An arginine on a helix stands out at this site on the DUF3293 domain-containing protein from Idiomarina, its long, charged side chain lying beside a mostly nonpolar patch formed with a second helix. The binder is a nanobody of 112 residues. Every structure and outcome here is a computed prediction, with no measured affinity behind it.

Target sequence: MDKQLMQAYQATNYVIDTQPPVTVRIGQSARALLKSATAIRSLSIITGYNPRSHRVSDAVNAAAHQRLRTAIHAVPGADIMATSVAQDPNQQWPDERGFLVANLSMEALSVLARGFDQHAVVWMPAPEFIAEVVVVDSSIA

Starting nanobody: EVQLVESGGGLVQAGGSLRLSCVASGITSKDPAMAWYRQPPGNERDWVATIILDLTKYADSVKGRFTVSRDNAKNTLYLQMNSLEPEDTATYYCWDIFRDIWGQGTLVTVSS

Here is the predicted structure of the unmutated complex.
């Protein structure tokens, strides 16, 4: 992985739209999001915003966000738990909306991320749910 | 560019079967995420089925009667429709979710 790209992910605040909001950072445990849910095997954060790390219009991003929701909904066993916002603390990159999803397999997660031309996803597997950056193959044209 | 072309529609009597095809042309290097929608005359487009990898999901109205499948070597999505009812009359569309590309549609008419 590009060192600069990894540093950008590590600096990102992933704000989860729970009540109250929870901020997830790479390397931290997301167990606080699990409350009473005992059957969760993984959590992930995925976005459809700004494919290939190129800014596109708000309208294009909003449409991609809704298409991503539709695609996740079709995966049996997966559950969208909340919306998320990836925030650059230096405000050099616009906010990116996404979803916190329970129980996507790594295979399904990778297919979705590559389909929306994303370089990486946030993966938080059981039992500790520590947030990791997972690079997906973006070489597909 | 990618284009989707549906075929296999036609007139069929209630209780009959049809198989629709959706052929993708162009470079399709992503793993496909595909759906079938239908638009009854004078109504809005309704979701029918989705396939991502080997995972499928169906609208309740078609569950048990329709089967979606895919032949990746031919870049073709299929919808097998059995036990057709007059309420299944619609123009059927395939949709490439990742690319946001729709086909032109194929008309299915189910007569009593």

Positions are numbered sequentially along each chain, not by an antibody scheme. The arginine is target R67. At the start, the nanobody's CDR3 loop surrounds it: W95 and D100 rest against it, while I97 and F98 hydrogen-bond to it through their backbones. CDR2 lies across target A71, A74, P76 and V111, and in CDR1, K30 and D31 form salt bridges with target D117 and R114. Each step mutates the running best, initially this starting design, and is compared with it.

## Step 1: position 97

Q: What follows from changing I to Q at position 97, in CDR3?

A: Predicted affinity decreases sharply, so the starting design stays. I97 makes a backbone hydrogen bond to target R67, whereas the mutant cannot be placed reliably on the target. Glutamine has the same backbone groups, so the branched, nonpolar isoleucine may matter for holding the loop in shape.

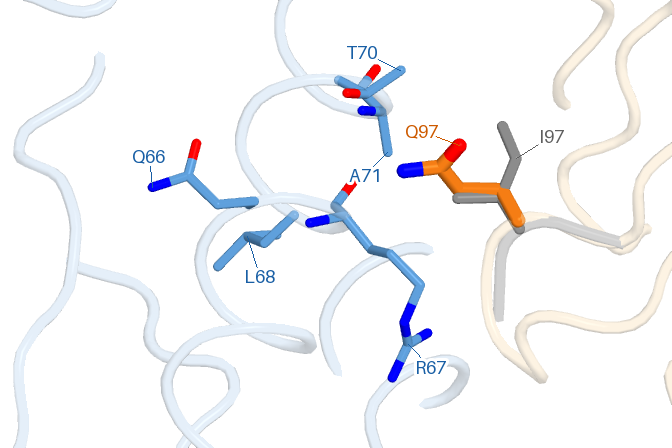
I to Q at position 97, overlaid on the earlier pose, with the old side chain gray, the new one orange and target residues, including R67, T70 and A71, blue. In every panel, a dashed line is a polar contact in that particular model; the discussion ignores those that don't recur across predictions.

## Step 2: position 98

Q: How does F to L at position 98, also in CDR3, fare?

A: It ranks far worse and is dropped. F98 covers target V111, L112, G115 and F116. Leucine keeps the backbone bond to R67 but loses L112 and F116. The nanobody shifts, gaining contacts around target A74 to P76 while giving up others, including those with H73 and D117. The smaller side chain probably underfills this nonpolar patch.

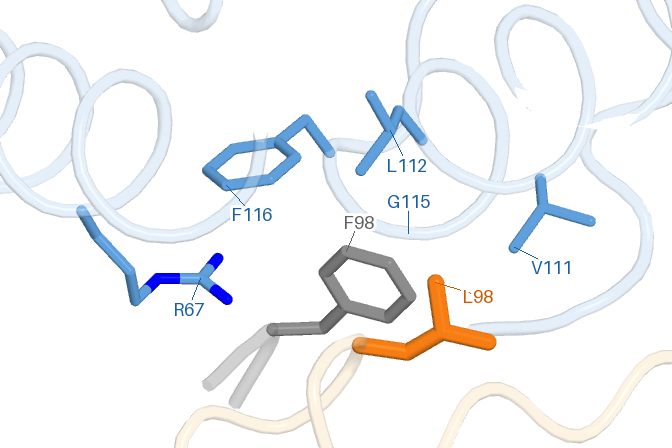
F to L at position 98, with target R67, V111, L112, G115 and F116.

## Step 3: position 31

Q: In CDR1, what is the effect of D to L at position 31?

A: The mutant underperforms in silico and is set aside. D31 pairs with target R114, while leucine finds no lasting partner. The neighboring bridge from binder K30 to target D117 also goes. A nonpolar side chain seems a poor fit at this charged edge.

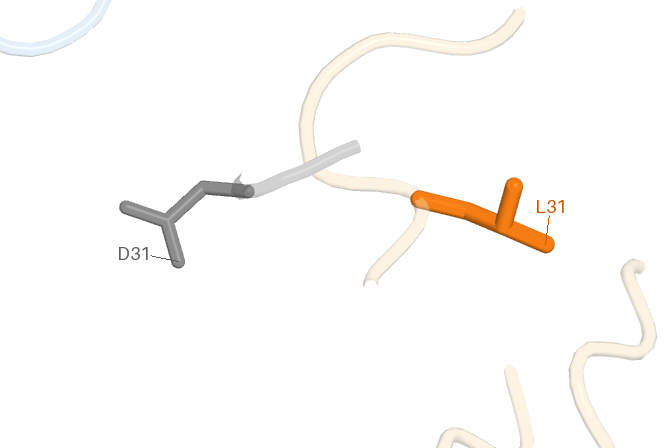
D to L at position 31, with the old binder overlaid on the new pose and no target residue near enough to draw.

## Step 4: position 52

Q: What happens with I to S at position 52, in CDR2?

A: It scores far below the running best, which stands. I52 sits against target A71, and with serine no dependable binding pose emerges. A small polar group likely leaves a gap over a surface that offers it little to hydrogen-bond with.

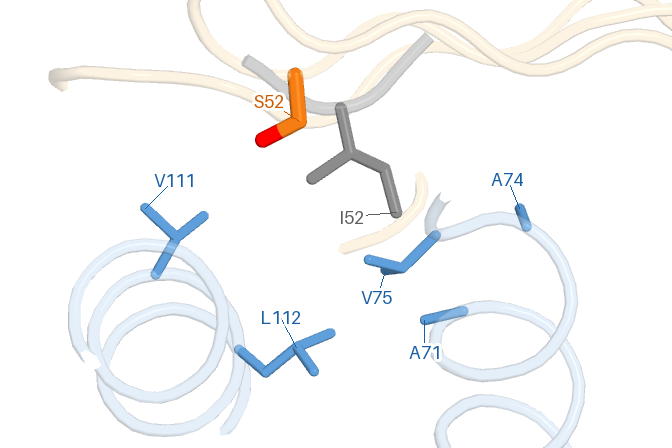
I to S at position 52, with target A71, A74, V75, V111 and L112.

## Step 5: positions 54, 55 and 98

Q: How do D to G at position 54, L to M at position 55 and F to L at position 98 perform together?

A: The combination is expected to hurt badly and is discarded. Position 54 has no stable target contact before or after, and methionine meets target P76 as leucine does. L98, however, keeps only G115 and loses the backbone bond to R67. Since that mutation does badly alone in step 2, it could account for the drop, leaving the other two unjudged.

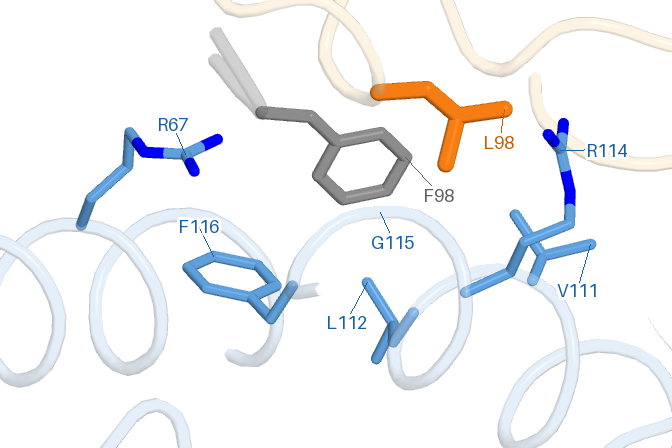
F to L at position 98 in the combined mutant, with target R67, V111, L112, G115 and F116.

## Step 6: position 99

Q: Does R to K at position 99, in CDR3, make a difference?

A: Predicted affinity increases, and this becomes the running best. Both side chains are positively charged and only graze target R67, and the bridge from binder K30 to target D117 disappears. The contacts do not explain the gain.

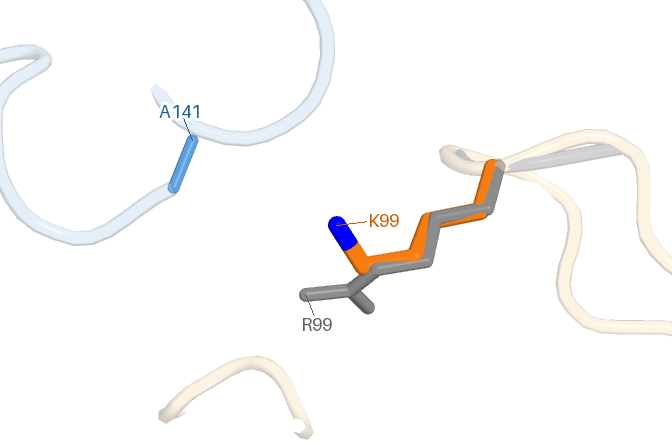
R to K at position 99, with target A141.

## Step 7: position 31

Q: What comes of D to G at position 31?

A: It ranks much worse, so aspartate stays. In the current running best, D31 leans on target V111, and glycine holds no contact. Because leucine also falls short, size alone is an unlikely explanation. The negative charge near target R114, or the aspartate's influence on loop shape, may be what counts.

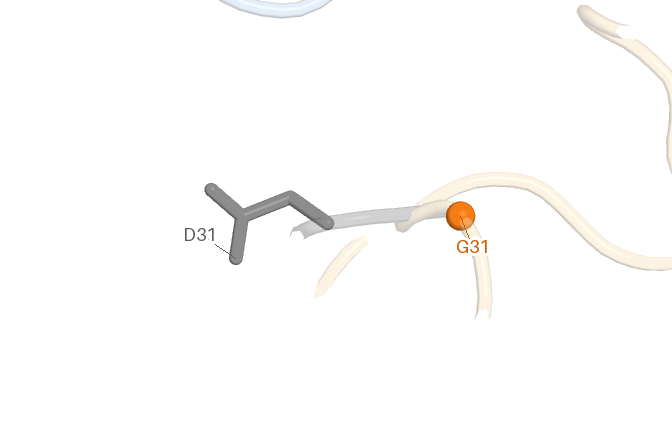
D to G at position 31, with the old binder overlaid on the new pose and no target residue within drawing range.

## Step 8: position 55

Q: Taken alone, how does L to M at position 55, in CDR2, compare?

A: It outperforms the running best in silico and is carried forward alongside K99. Both side chains lie against V75 and P76 in a target loop. With the partners unchanged, the reason is uncertain, though the longer methionine may settle more comfortably on this nonpolar surface.

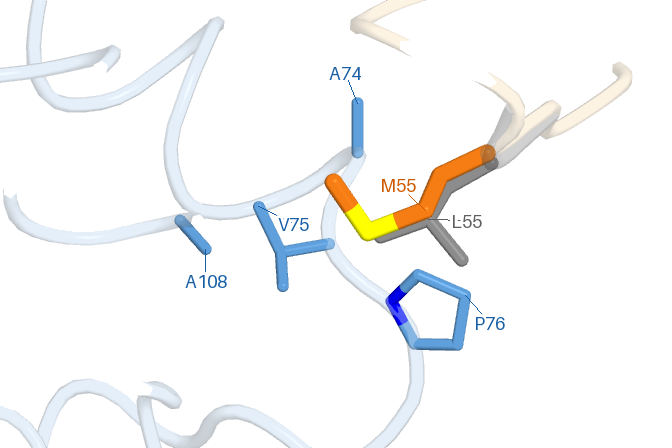
L to M at position 55, with target A74, V75, P76 and A108.

## Step 9: position 98

Q: Where does F to W at position 98 lead?

A: The mutant scores below the running best and is not kept. Tryptophan preserves the backbone bond to target R67 and the same contacts with V111, L112, G115 and F116, but binder D31 slips off V111. The larger ring may nudge its neighbors aside. With leucine also ranking worse, phenylalanine appears the closest fit in size.

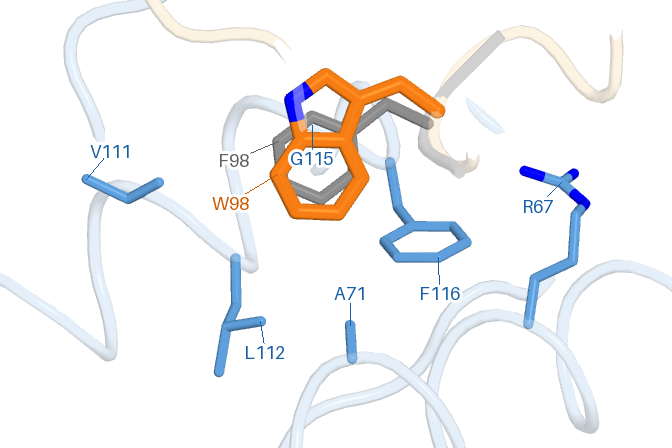
F to W at position 98, with target R67, V111, L112, G115 and F116.

## Step 10: position 55

Q: What does M to Y at position 55 do?

A: Predicted affinity is essentially unchanged, and methionine remains. Tyrosine covers the same target V75 and P76, while binder I52 trades target A71 for V111 and L112. This spot seems to accept either a long flexible side chain or an aromatic ring.

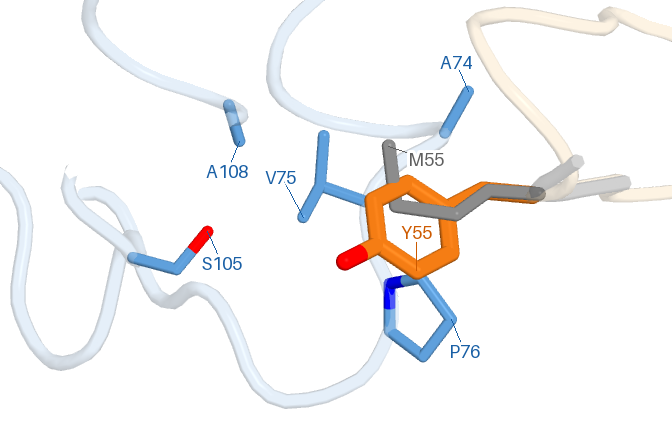
M to Y at position 55, with target A74, V75, P76 and A108.

## Step 11: positions 31, 57 and 97

Q: What results from combining D to I at position 31, K to R at position 57 and I to P at position 97?

A: The design underperforms heavily in silico and is abandoned. The original residues meet target V111, H73 and A74, and R67, respectively, but the mutant has no trustworthy pose. Proline lacks a backbone NH and restricts loop shape, which could disturb the bond to R67. Position 31 is also sensitive, so no single mutation can be blamed.

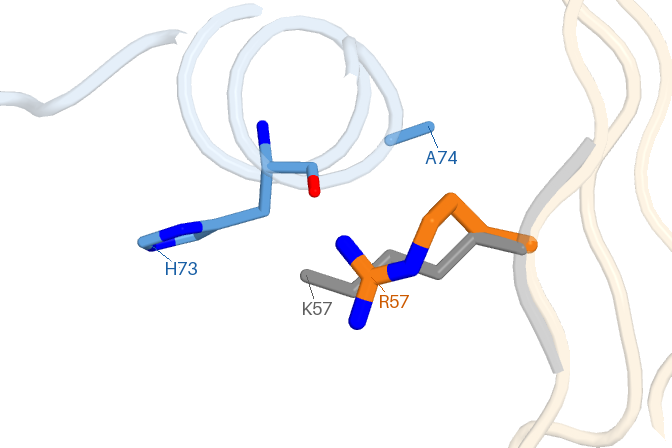
K to R at position 57 in the combined mutant, overlaid on the earlier pose, with target H73 and A74.

## Step 12: position 57

Q: And K to R at position 57, in CDR2, by itself?

A: It ranks about level with the running best, so lysine stays. Arginine keeps the hydrogen bond to the backbone of target H73 and the contact with A74, though it no longer packs against H73. Either long, positive donor seems to serve, which points to the other mutations in step 11.

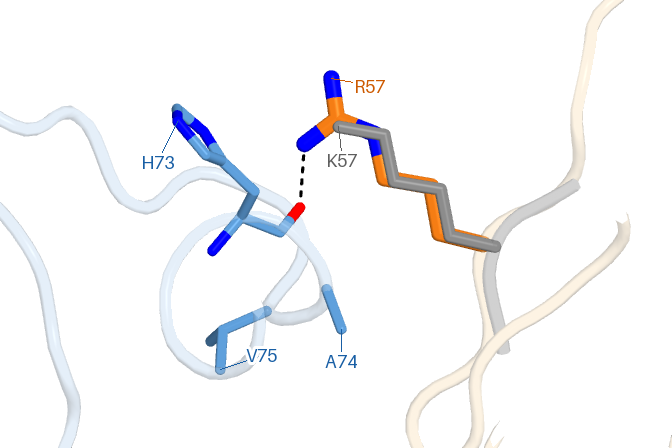
K to R at position 57, with target H73, A74 and V75.

## Step 13: positions 53, 98 and 100

Q: How does the nanobody respond to L to Q at position 53, F to N at position 98 and D to E at position 100?

A: Predicted affinity decreases steeply, and none is kept. In the running best, L53 touches target E107 and V111, F98 covers its nonpolar patch, and D100 forms a salt bridge with R67. The mutant's placement is too uncertain to read. A small polar residue at position 98 is a plausible cause, but this step cannot isolate it.

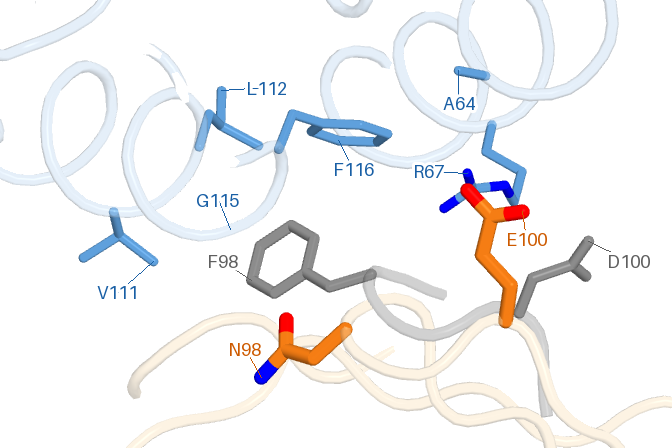
F to N at position 98 and D to E at position 100, overlaid on the earlier pose, with target R67, V111, L112 and F116.

## Step 14: position 53

Q: What changes with L to K at position 53, in CDR2?

A: It scores about the same, and leucine is retained. Lysine turns simple packing against target E107 into a salt bridge while still touching V111. Binder M55 and W95 pick up target A108 and T70, but D31 loses V111. An exposed charge pair may gain little once the cost of shedding water is paid.

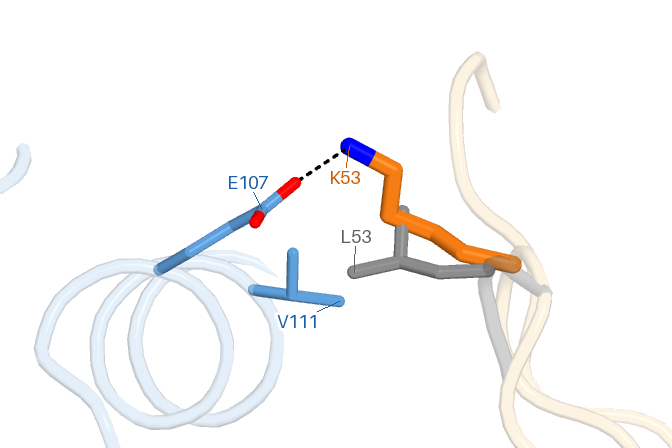
L to K at position 53, with target E107 and V111.

## Step 15: positions 33, 34 and 50

Q: How do A to L at position 33, M to Q at position 34 and T to Y at position 50 fare together?

A: They are expected to help, and the design becomes the running best. Positions 33 and 34, in CDR1, make no sustained target contact either way. In CDR2, T50 touches target A74, while the larger tyrosine spans T70 as well. Binder D31 regains its bridge to target R114, and I52 moves from A71 to V75. Wider coverage of the helix may contribute, but the credit belongs to the set.

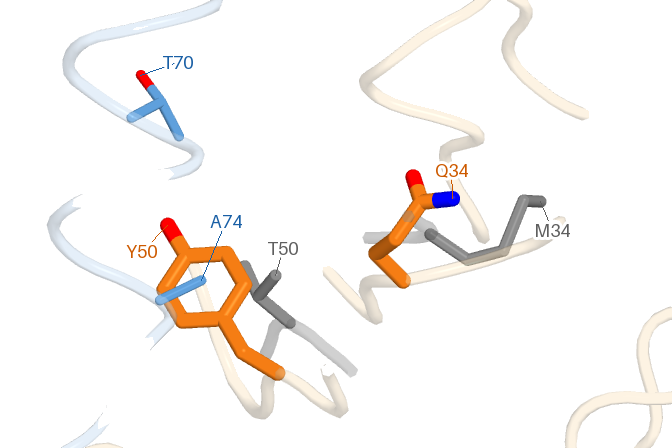
T to Y at position 50 and M to Q at position 34, with target T70 and A74.

## The resulting design

The best design overall comes from step 15. It carries L33, Q34, Y50, M55 and K99, ranks far better than the start and has a confidently predicted interface.

Final nanobody: EVQLVESGGGLVQAGGSLRLSCVASGITSKDPLQAWYRQPPGNERDWVAYIILDMTKYADSVKGRFTVSRDNAKNTLYLQMNSLEPEDTATYYCWDIFKDIWGQGTLVTVSS

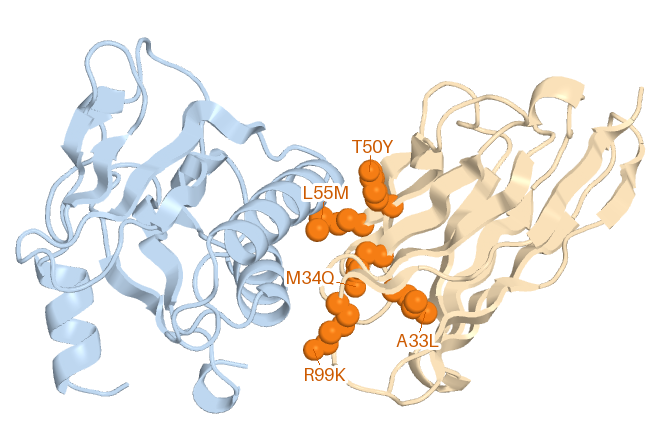
The whole final complex, with the target pale blue, the binder pale orange and side chains that differ from the start as orange spheres.

## What this target wants

The predictions favor a CDR3 that wraps target R67 with W95, an acidic D100 and backbone hydrogen bonds from positions 97 and 98. They prefer isoleucine at 97, lysine over arginine at 99, and phenylalanine at 98 to cover target V111, L112, G115 and F116.

Along target T70 to P76, they favor substantial, largely nonpolar side chains: isoleucine at 52, methionine or tyrosine at 55, and tyrosine at 50, which is tested only together with L33 and Q34. At the edges, aspartate suits position 31 near target R114, lysine or arginine suits 57 by target H73, and leucine or lysine suits 53 by target E107.

They argue against polar replacements at 52 and 97, a smaller or larger side chain at 98, and removing the aspartate at 31.